User: The target is a PadR family transcriptional regulator from Thermoplasmata.

Target sequence: MRDRCNCRCGPFSINMIPPGILKPLILKILEQRNMHGYEIMHEISIRTKGLWRPTPGSIYPALSSLVEEGYVQREEQKQGDRQKFVYTLTESGMNAISDLGKFKEEWKSALDSLVNIW

Starting minibinder: SSLLESMAEEMGSYKEDEFREFFGDEAEEIIEELKRMDSLEDMMRYFARAYKEKLRRRGRRMGEEDFMELLGLAIHFVFYLYLLKKARQ

Modelled complex:
């Protein structure tokens, strides 16, 4: 009975979205503006039309990795009695986005090929 | 290190065991063919054909569950091989 729904959320499991896509997606979102981690999660959900709703358990390790790798910087921001981090693209992050154009087109073509097989 | 290397590191060899279990003795040959290809579309097309052919030899036609497994292997392991190749360039 309950084994019918092993999905955690939405129409697709997070496991159907490759982990490697999260980092370039975060960079692309931050190209728009600086954001808190919560805002980034929200933007991913909106831009994927709800197909991917990242959790704090996936987003914050990816952000930490991007900070450690120099693509994103993190600044502490105080709002009243709370602390939040604001994430911003570095110059390296901006340059890395310029490499995504050909990857995007190849990915779209590859996915179309797989969908058309069935 | 490039963004492509960062993406590959995040992926890891996720689903490699499932790939090797499905293809058995043929797994290494298929991996080597995939590594020789330059575009992700070519890799995905080759992989999909190999997957369908393996099912056919087992007397099966591709159903919905088989396609979902093919898709999972493609977007995780085949894509990982692509990222490794591009990161070396």
């Amino acid at each position: 009975m309950r084994d019918r729904c092993n999905c955690r959320c939405g129409p697709f499991s997070i496991n159907m979205i490759p982990p490697g896509i999260l980092k370039p997606l975060i960079l692309k979102i931050l190209e728009q503006r600086n954001m808190h981690g919560y805002e980034i999660m929200h933007e991913i959900s909106i831009r994927t039309k709800g197909l991917w709703r990242p959790t704090p358990g996936s987003i914050y390790p990816a952000l930490s990795s991007l900070v450690e790798e120099g693509y994103v910087q993190r600044e502490e921001q105080k709002q009243g009695d709370r602390q939040k981090f604001v994430y911003t693209l570095t110059e390296s992050g901006m340059n890395a986005i310029s490499d995504l154009g050909k990857f995007k087109e190849e990915w779209k073509s590859a996915l179309d090929s797989l969908v058309n097989i069935w | 290190s490039s963004l492509l290397e960062s993406m590959a590191e995040e992926m890891g060899s996720y689903k490699e065991d499932e790939f090797r279990e499905f293809f058995g003795d043929e797994a290494e040959e298929i991996i080597e063919e995939l590594k020789r290809m330059d575009s992700l579309e070519d890799m995905m097309r080759y992989f999909a054909r190999a997957y369908k052919e393996k099912l056919r030899r087992r007397g099966r036609r591709m159903g919905e569950e088989d396609f979902m497994e093919l898709l999972g292997l493609a977007i995780h392991f085949v894509f990982y091989l692509y990222l490794l190749k591009k990161a070396r360039q």

Expert: All structures and outcomes here are computed predictions, untested by experiment.

User: What does M62F do to the binder?

Expert: Predicted affinity stays about level. In this binder loop, methionine and phenylalanine both rest against target W118, so the ring seems to add little. The starting design remains the parent sequence, the best so far, on which each step builds.

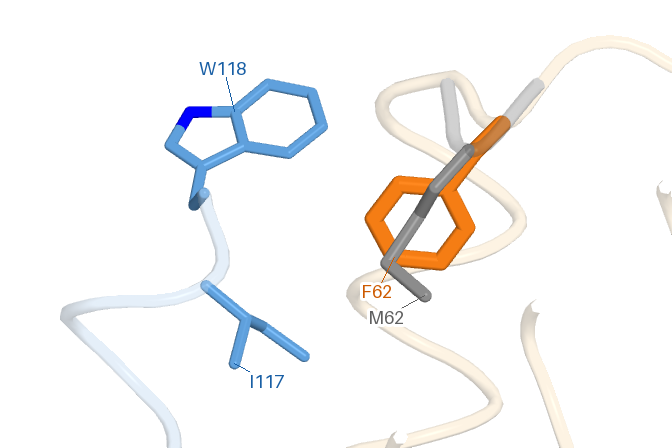
M62F near target I117 and W118, with the old side chain gray, the new one orange and target residues blue. These views use one predicted model apiece and draw its polar contacts as dashes; some don't hold up in repeat predictions, and the text doesn't count them.

User: And M7Y?

Expert: It is predicted to bind far worse and is dropped. M7, in the binder's first helix, fits against target G20, P24 and F103. A rigid tyrosine may be too bulky there, but the model cannot place this variant reliably, so its contacts are unknown.

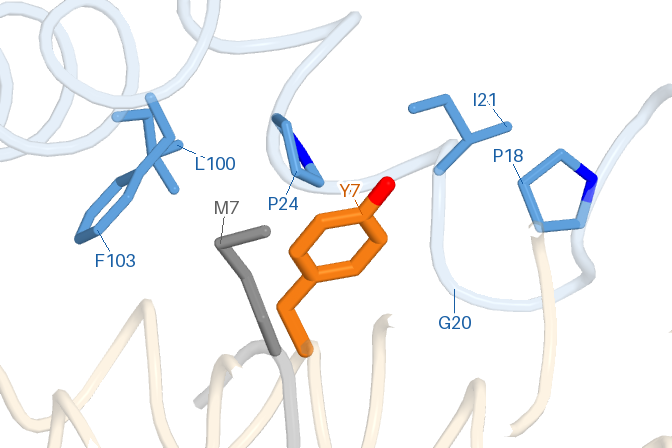
M7Y among target P18, G20, I21, P24, L100 and F103.

User: How does E10P+L71A fare?

Expert: The calculation shows no real preference, so the parent sequence stays. In helix 1, proline keeps E10's contact with target P19 but loses its salt bridge to target K23. Binder E9 takes up that bridge, perhaps compensating. In helix 5, alanine gives up L71's contact with target M16.

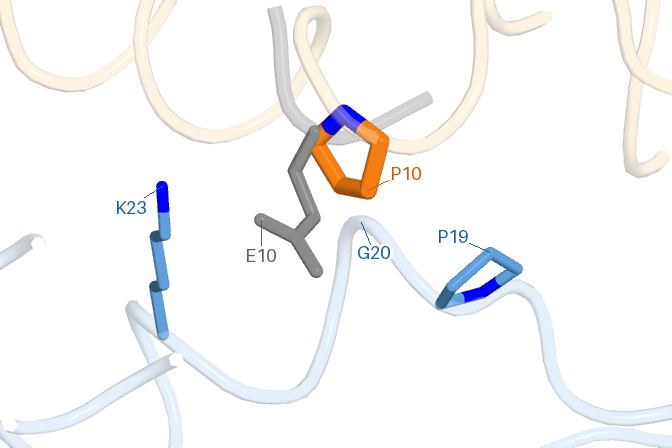
E10P beside target P19, G20 and K23.

User: What about M7Q+A48G?

Expert: Predicted affinity falls, and neither swap is kept. Glutamine puts a polar group where M7 meets target P24 and F103, while glycine removes the helix 4 methyl group touching target I117. Either could hurt, and the modelled arrangement is too uncertain to show new contacts.

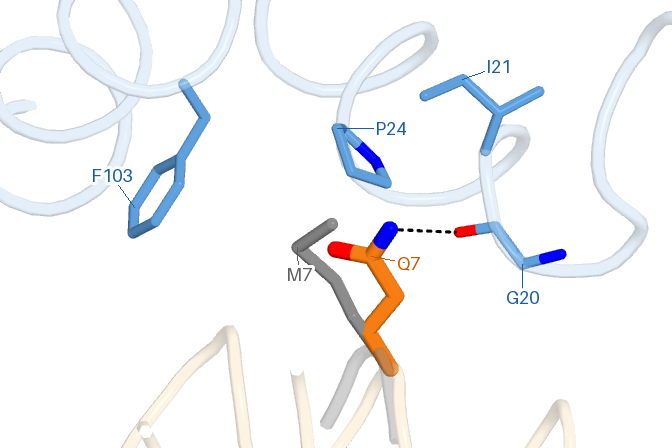
M7Q with target G20, I21, P24 and F103.

User: What happens with S6G+E41S?

Expert: This step is disfavored by the calculation and set aside. Glycine loses the hydrogen bonds from binder S6 to target K23 and E69, and may loosen helix 1. In helix 4, S41 retains E41's hydrogen bond to target S113 and adds one to S109. That makes S6G the likelier cause, though it is not isolated.

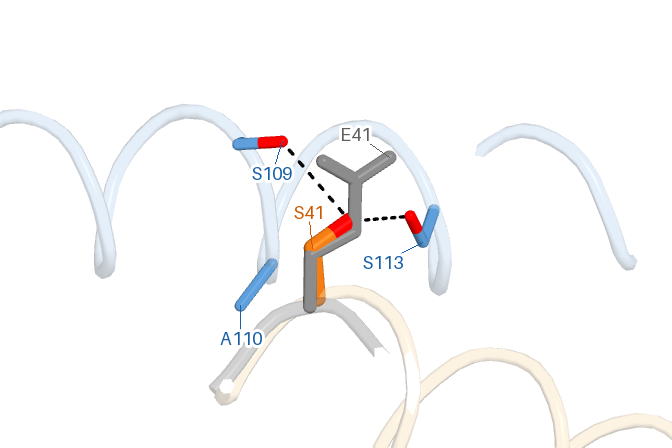
E41S alongside target S109, A110 and S113.

User: And L4Y+Y14E?

Expert: Predicted affinity rises, and both swaps enter the parent sequence. In helix 1, L4 has no stable target partner, whereas the larger tyrosine reaches target L100. In helix 2, Y14 only grazes target N15, and glutamate makes no lasting contact. Covering more nonpolar surface could explain the gain, but neither swap can be credited alone.

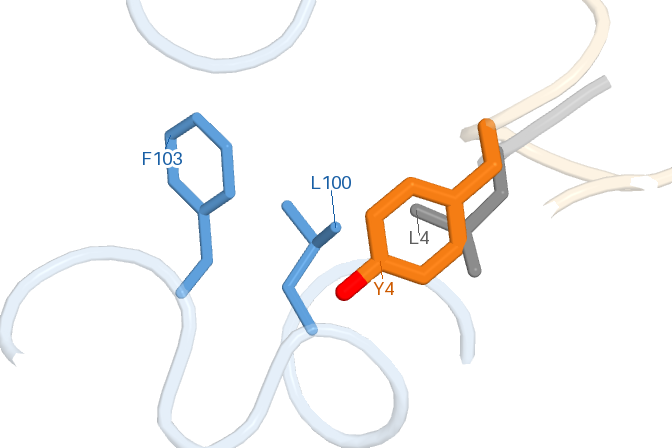
L4Y near target L100 and F103.

User: What does E65L+M68F do?

Expert: It is predicted to bind about as well, and is not adopted. Both positions lie in binder helix 5. Position 65 engages the target with neither side chain. F68 exchanges methionine's contacts with target F12 and M16 for C9 and I14, apparently an even trade.

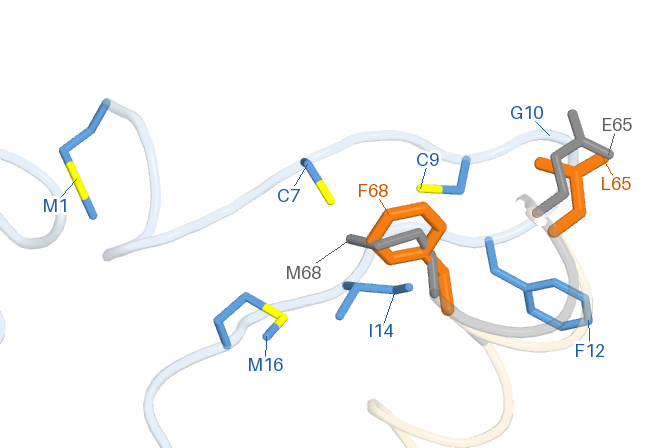
E65L+M68F with target residues including C9, F12, I14 and M16.

User: How about S6R?

Expert: That is a predicted loss, so serine stays. Arginine lies against target E69, but despite their opposite charges, no salt bridge replaces serine's hydrogen bonds to target K23 and E69. A short polar group seems to fit better, and K23 may also repel the added positive charge.

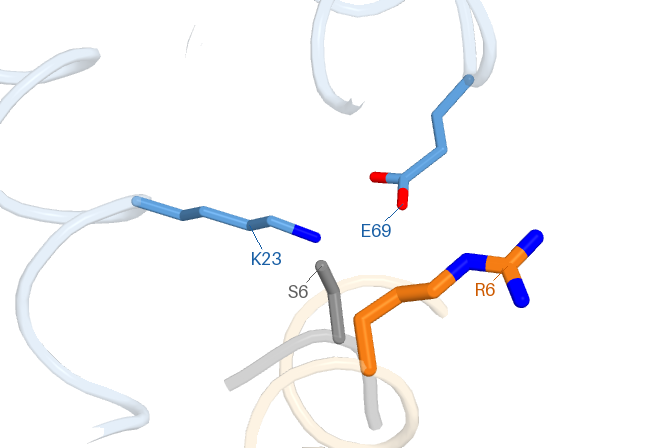
S6R beside target K23 and E69.

User: What comes of M68V+A74I?

Expert: The pair is predicted to bind worse and is discarded. M68 sits against target F12 and M16, while the shorter valine only brushes F12 and I14. Binder position 74 touches target L114 either way. Lost reach may matter, as may putting two beta-branched residues, which suit helices less well, into helix 5.

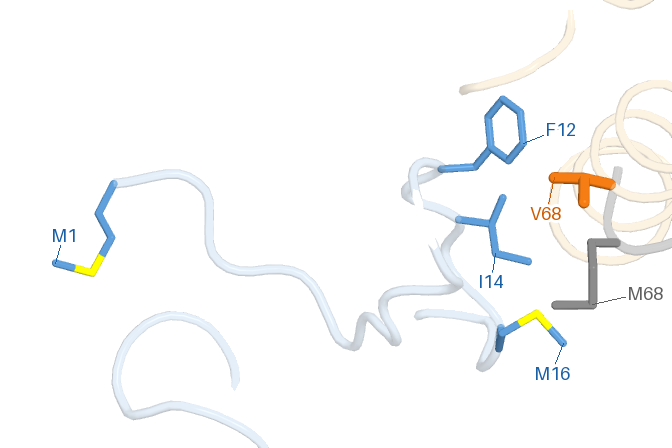
M68V near target M1, F12, I14 and M16.

User: And R45K?

Expert: Predicted affinity hardly moves, and arginine is retained. Lysine settles against target S113, which binder R45 only skims, but this charge-preserving swap brings no evident benefit.

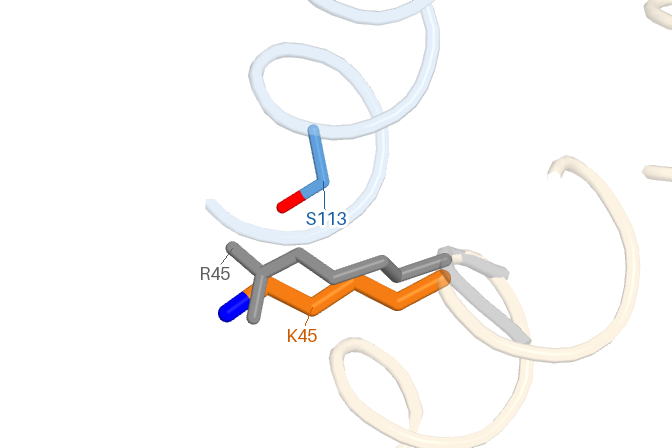
R45K next to target S113.

User: What does E10D do?

Expert: It is favored by the calculation and joins the parent sequence. Aspartate keeps the salt bridge from helix 1 to target K23 and the contact with P19, while losing the one with G20. The contacts do not explain the gain, though a shorter side chain may sacrifice less freedom in forming the bridge.

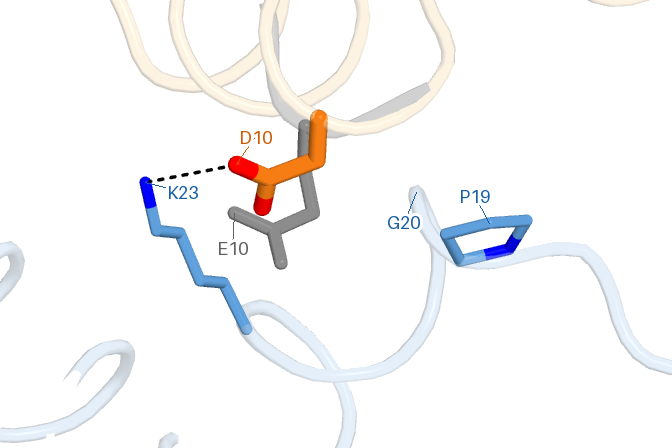
E10D with target P19, G20 and K23.

User: How does S39N+L70W turn out?

Expert: Predicted affinity drops, leaving the parent sequence unchanged. The binder's loop residue 39 gains only a glancing contact with target E106. W70 presses on target L114 and I117, which leucine scarcely reaches, but binder F67 loses target L114 and V115, and binder K52 loses its packing against I117. The large ring may displace its neighbors.

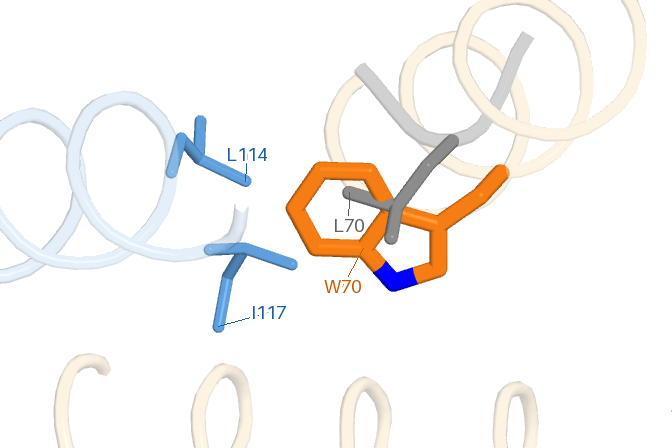
L70W beside target L114 and I117.

User: What about L70D+F79Y?

Expert: This step brings a large predicted loss, and neither swap is kept. D70 loses leucine's light touch on target L114 and I117 and places a charge near nonpolar surface. In helix 5, F79 nestles among target P18, I21, F103 and W107; tyrosine loses I21 and hydrogen-bonds to W107. Either swap could contribute.

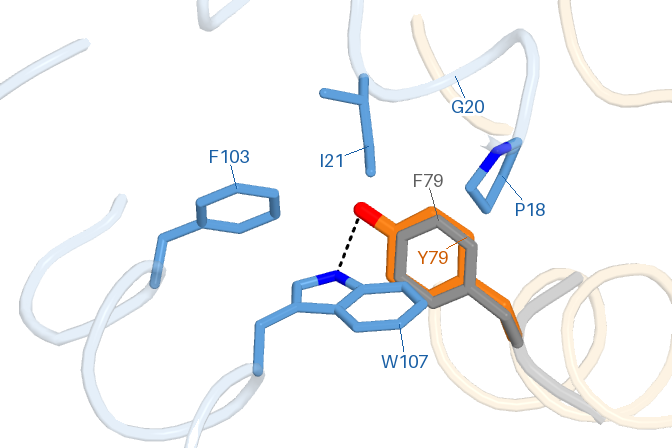
F79Y, from the paired swap, among target P18, G20, I21, F103 and W107.

User: And F79Y alone?

Expert: It is predicted to bind worse, so phenylalanine stays. Tyrosine again hydrogen-bonds to target W107 but loses P18 and I21, suggesting that the hydroxyl spoils the fit in this hydrophobic pocket. The loss is smaller than the pair's, which implies that L70D does additional harm there.

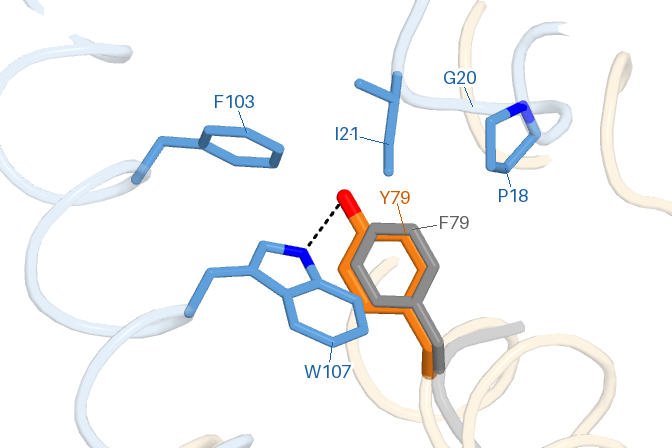
F79Y alone among target P18, G20, I21, F103 and W107.

User: What happens with K52M?

Expert: There is no clear predicted gain or loss, and lysine remains. In helix 4, methionine still leans on target I117 but cannot make lysine's hydrogen bond to its backbone, so that bond appears dispensable.

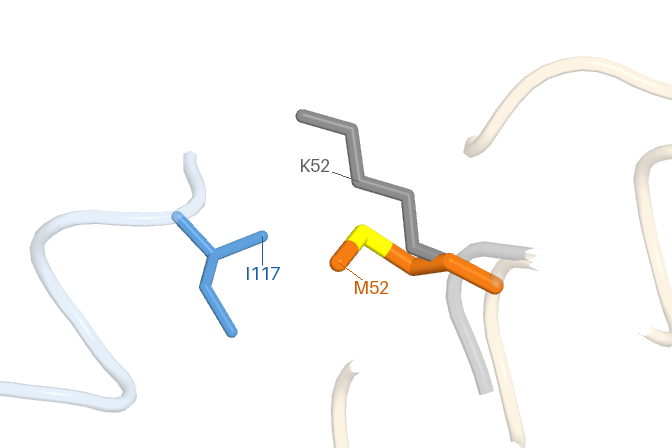
K52M next to target I117.

User: How about D10E+L71V?

Expert: The calculation disfavors it, and the parent sequence stands. Glutamate keeps the salt bridge to target K23, while valine holds target M16 but loses L114. Undoing the favorable E10D could account for the result, so valine's share is unclear.

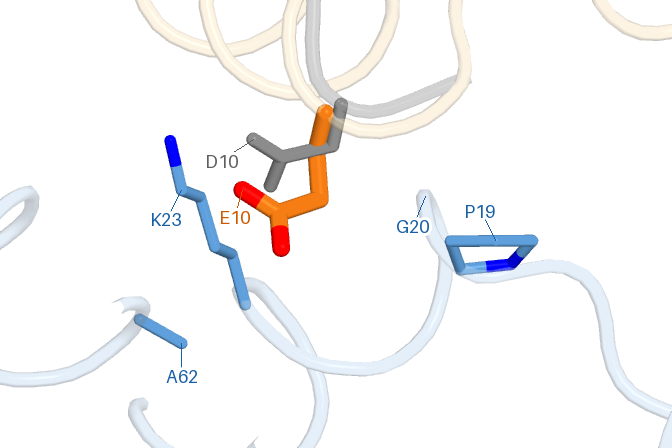
D10E near target P19, G20, K23 and A62.

User: And K15Y+L40A?

Expert: The pair is predicted to bind better, and both swaps are carried forward. In helix 2, K15 has no regular target partner, and tyrosine just grazes target I14. In helix 4, alanine keeps L40's contact with target W107 but gives up A110. Elsewhere, binder Y4 gains contact with target F103 and a hydrogen bond to the backbone of D99. The binder may seat itself differently, but neither swap is isolated.

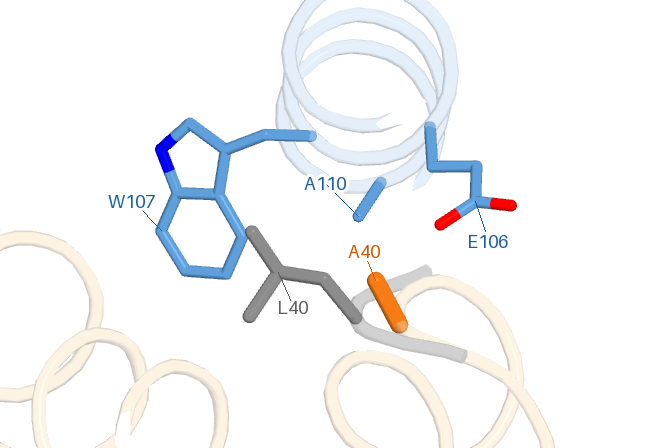
L40A beside target E106, W107 and A110.

User: Which design comes out best overall?

Expert: The one carrying L4Y+E10D+Y14E+K15Y+L40A. It is predicted to bind far better than the start, with a confidently modelled interface.

Final sequence: SSLYESMAEDMGSEYEDEFREFFGDEAEEIIEELKRMDSAEDMMRYFARAYKEKLRRRGRRMGEEDFMELLGLAIHFVFYLYLLKKARQ

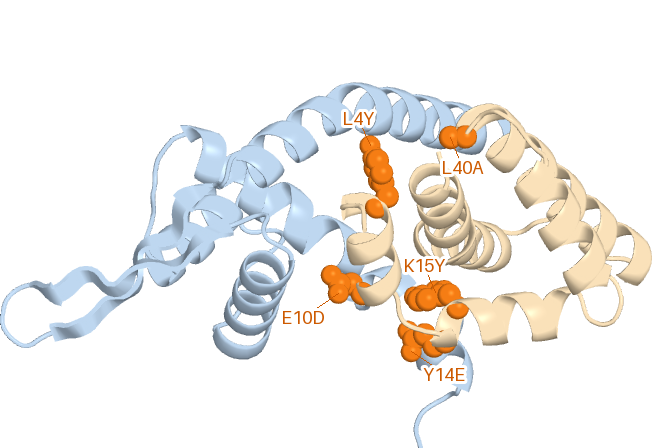
The final complex, with the target pale blue, the binder pale orange and side chains that differ from the start as orange spheres.

User: What does this target want from a binder?

Expert: The predictions favor closely fitted nonpolar side chains at the center: binder M7 against target G20, P24 and F103, and binder F79 against target P18, I21, F103 and W107. Binder L3, M44 and I75 extend this hydrophobic surface, though no step varies them. Near target K23, the preference is for short polar residues, with serine at binder position 6 for hydrogen bonds and aspartate at 10 for the salt bridge. Binder Y4 with E14, and Y15 with A40, are favored as pairs, while positions 45, 52 and 62 tolerate the swaps tried.

The calculations argue against tyrosine at binder position 7 or 79, arginine at 6, and probably a negative charge at 70. With less certainty, because they come from paired swaps, they also disfavor glycine at 6, glutamine at 7, valine at 68 and tryptophan at 70. An added contact or hydrogen bond need not raise predicted affinity when it costs existing hydrophobic packing.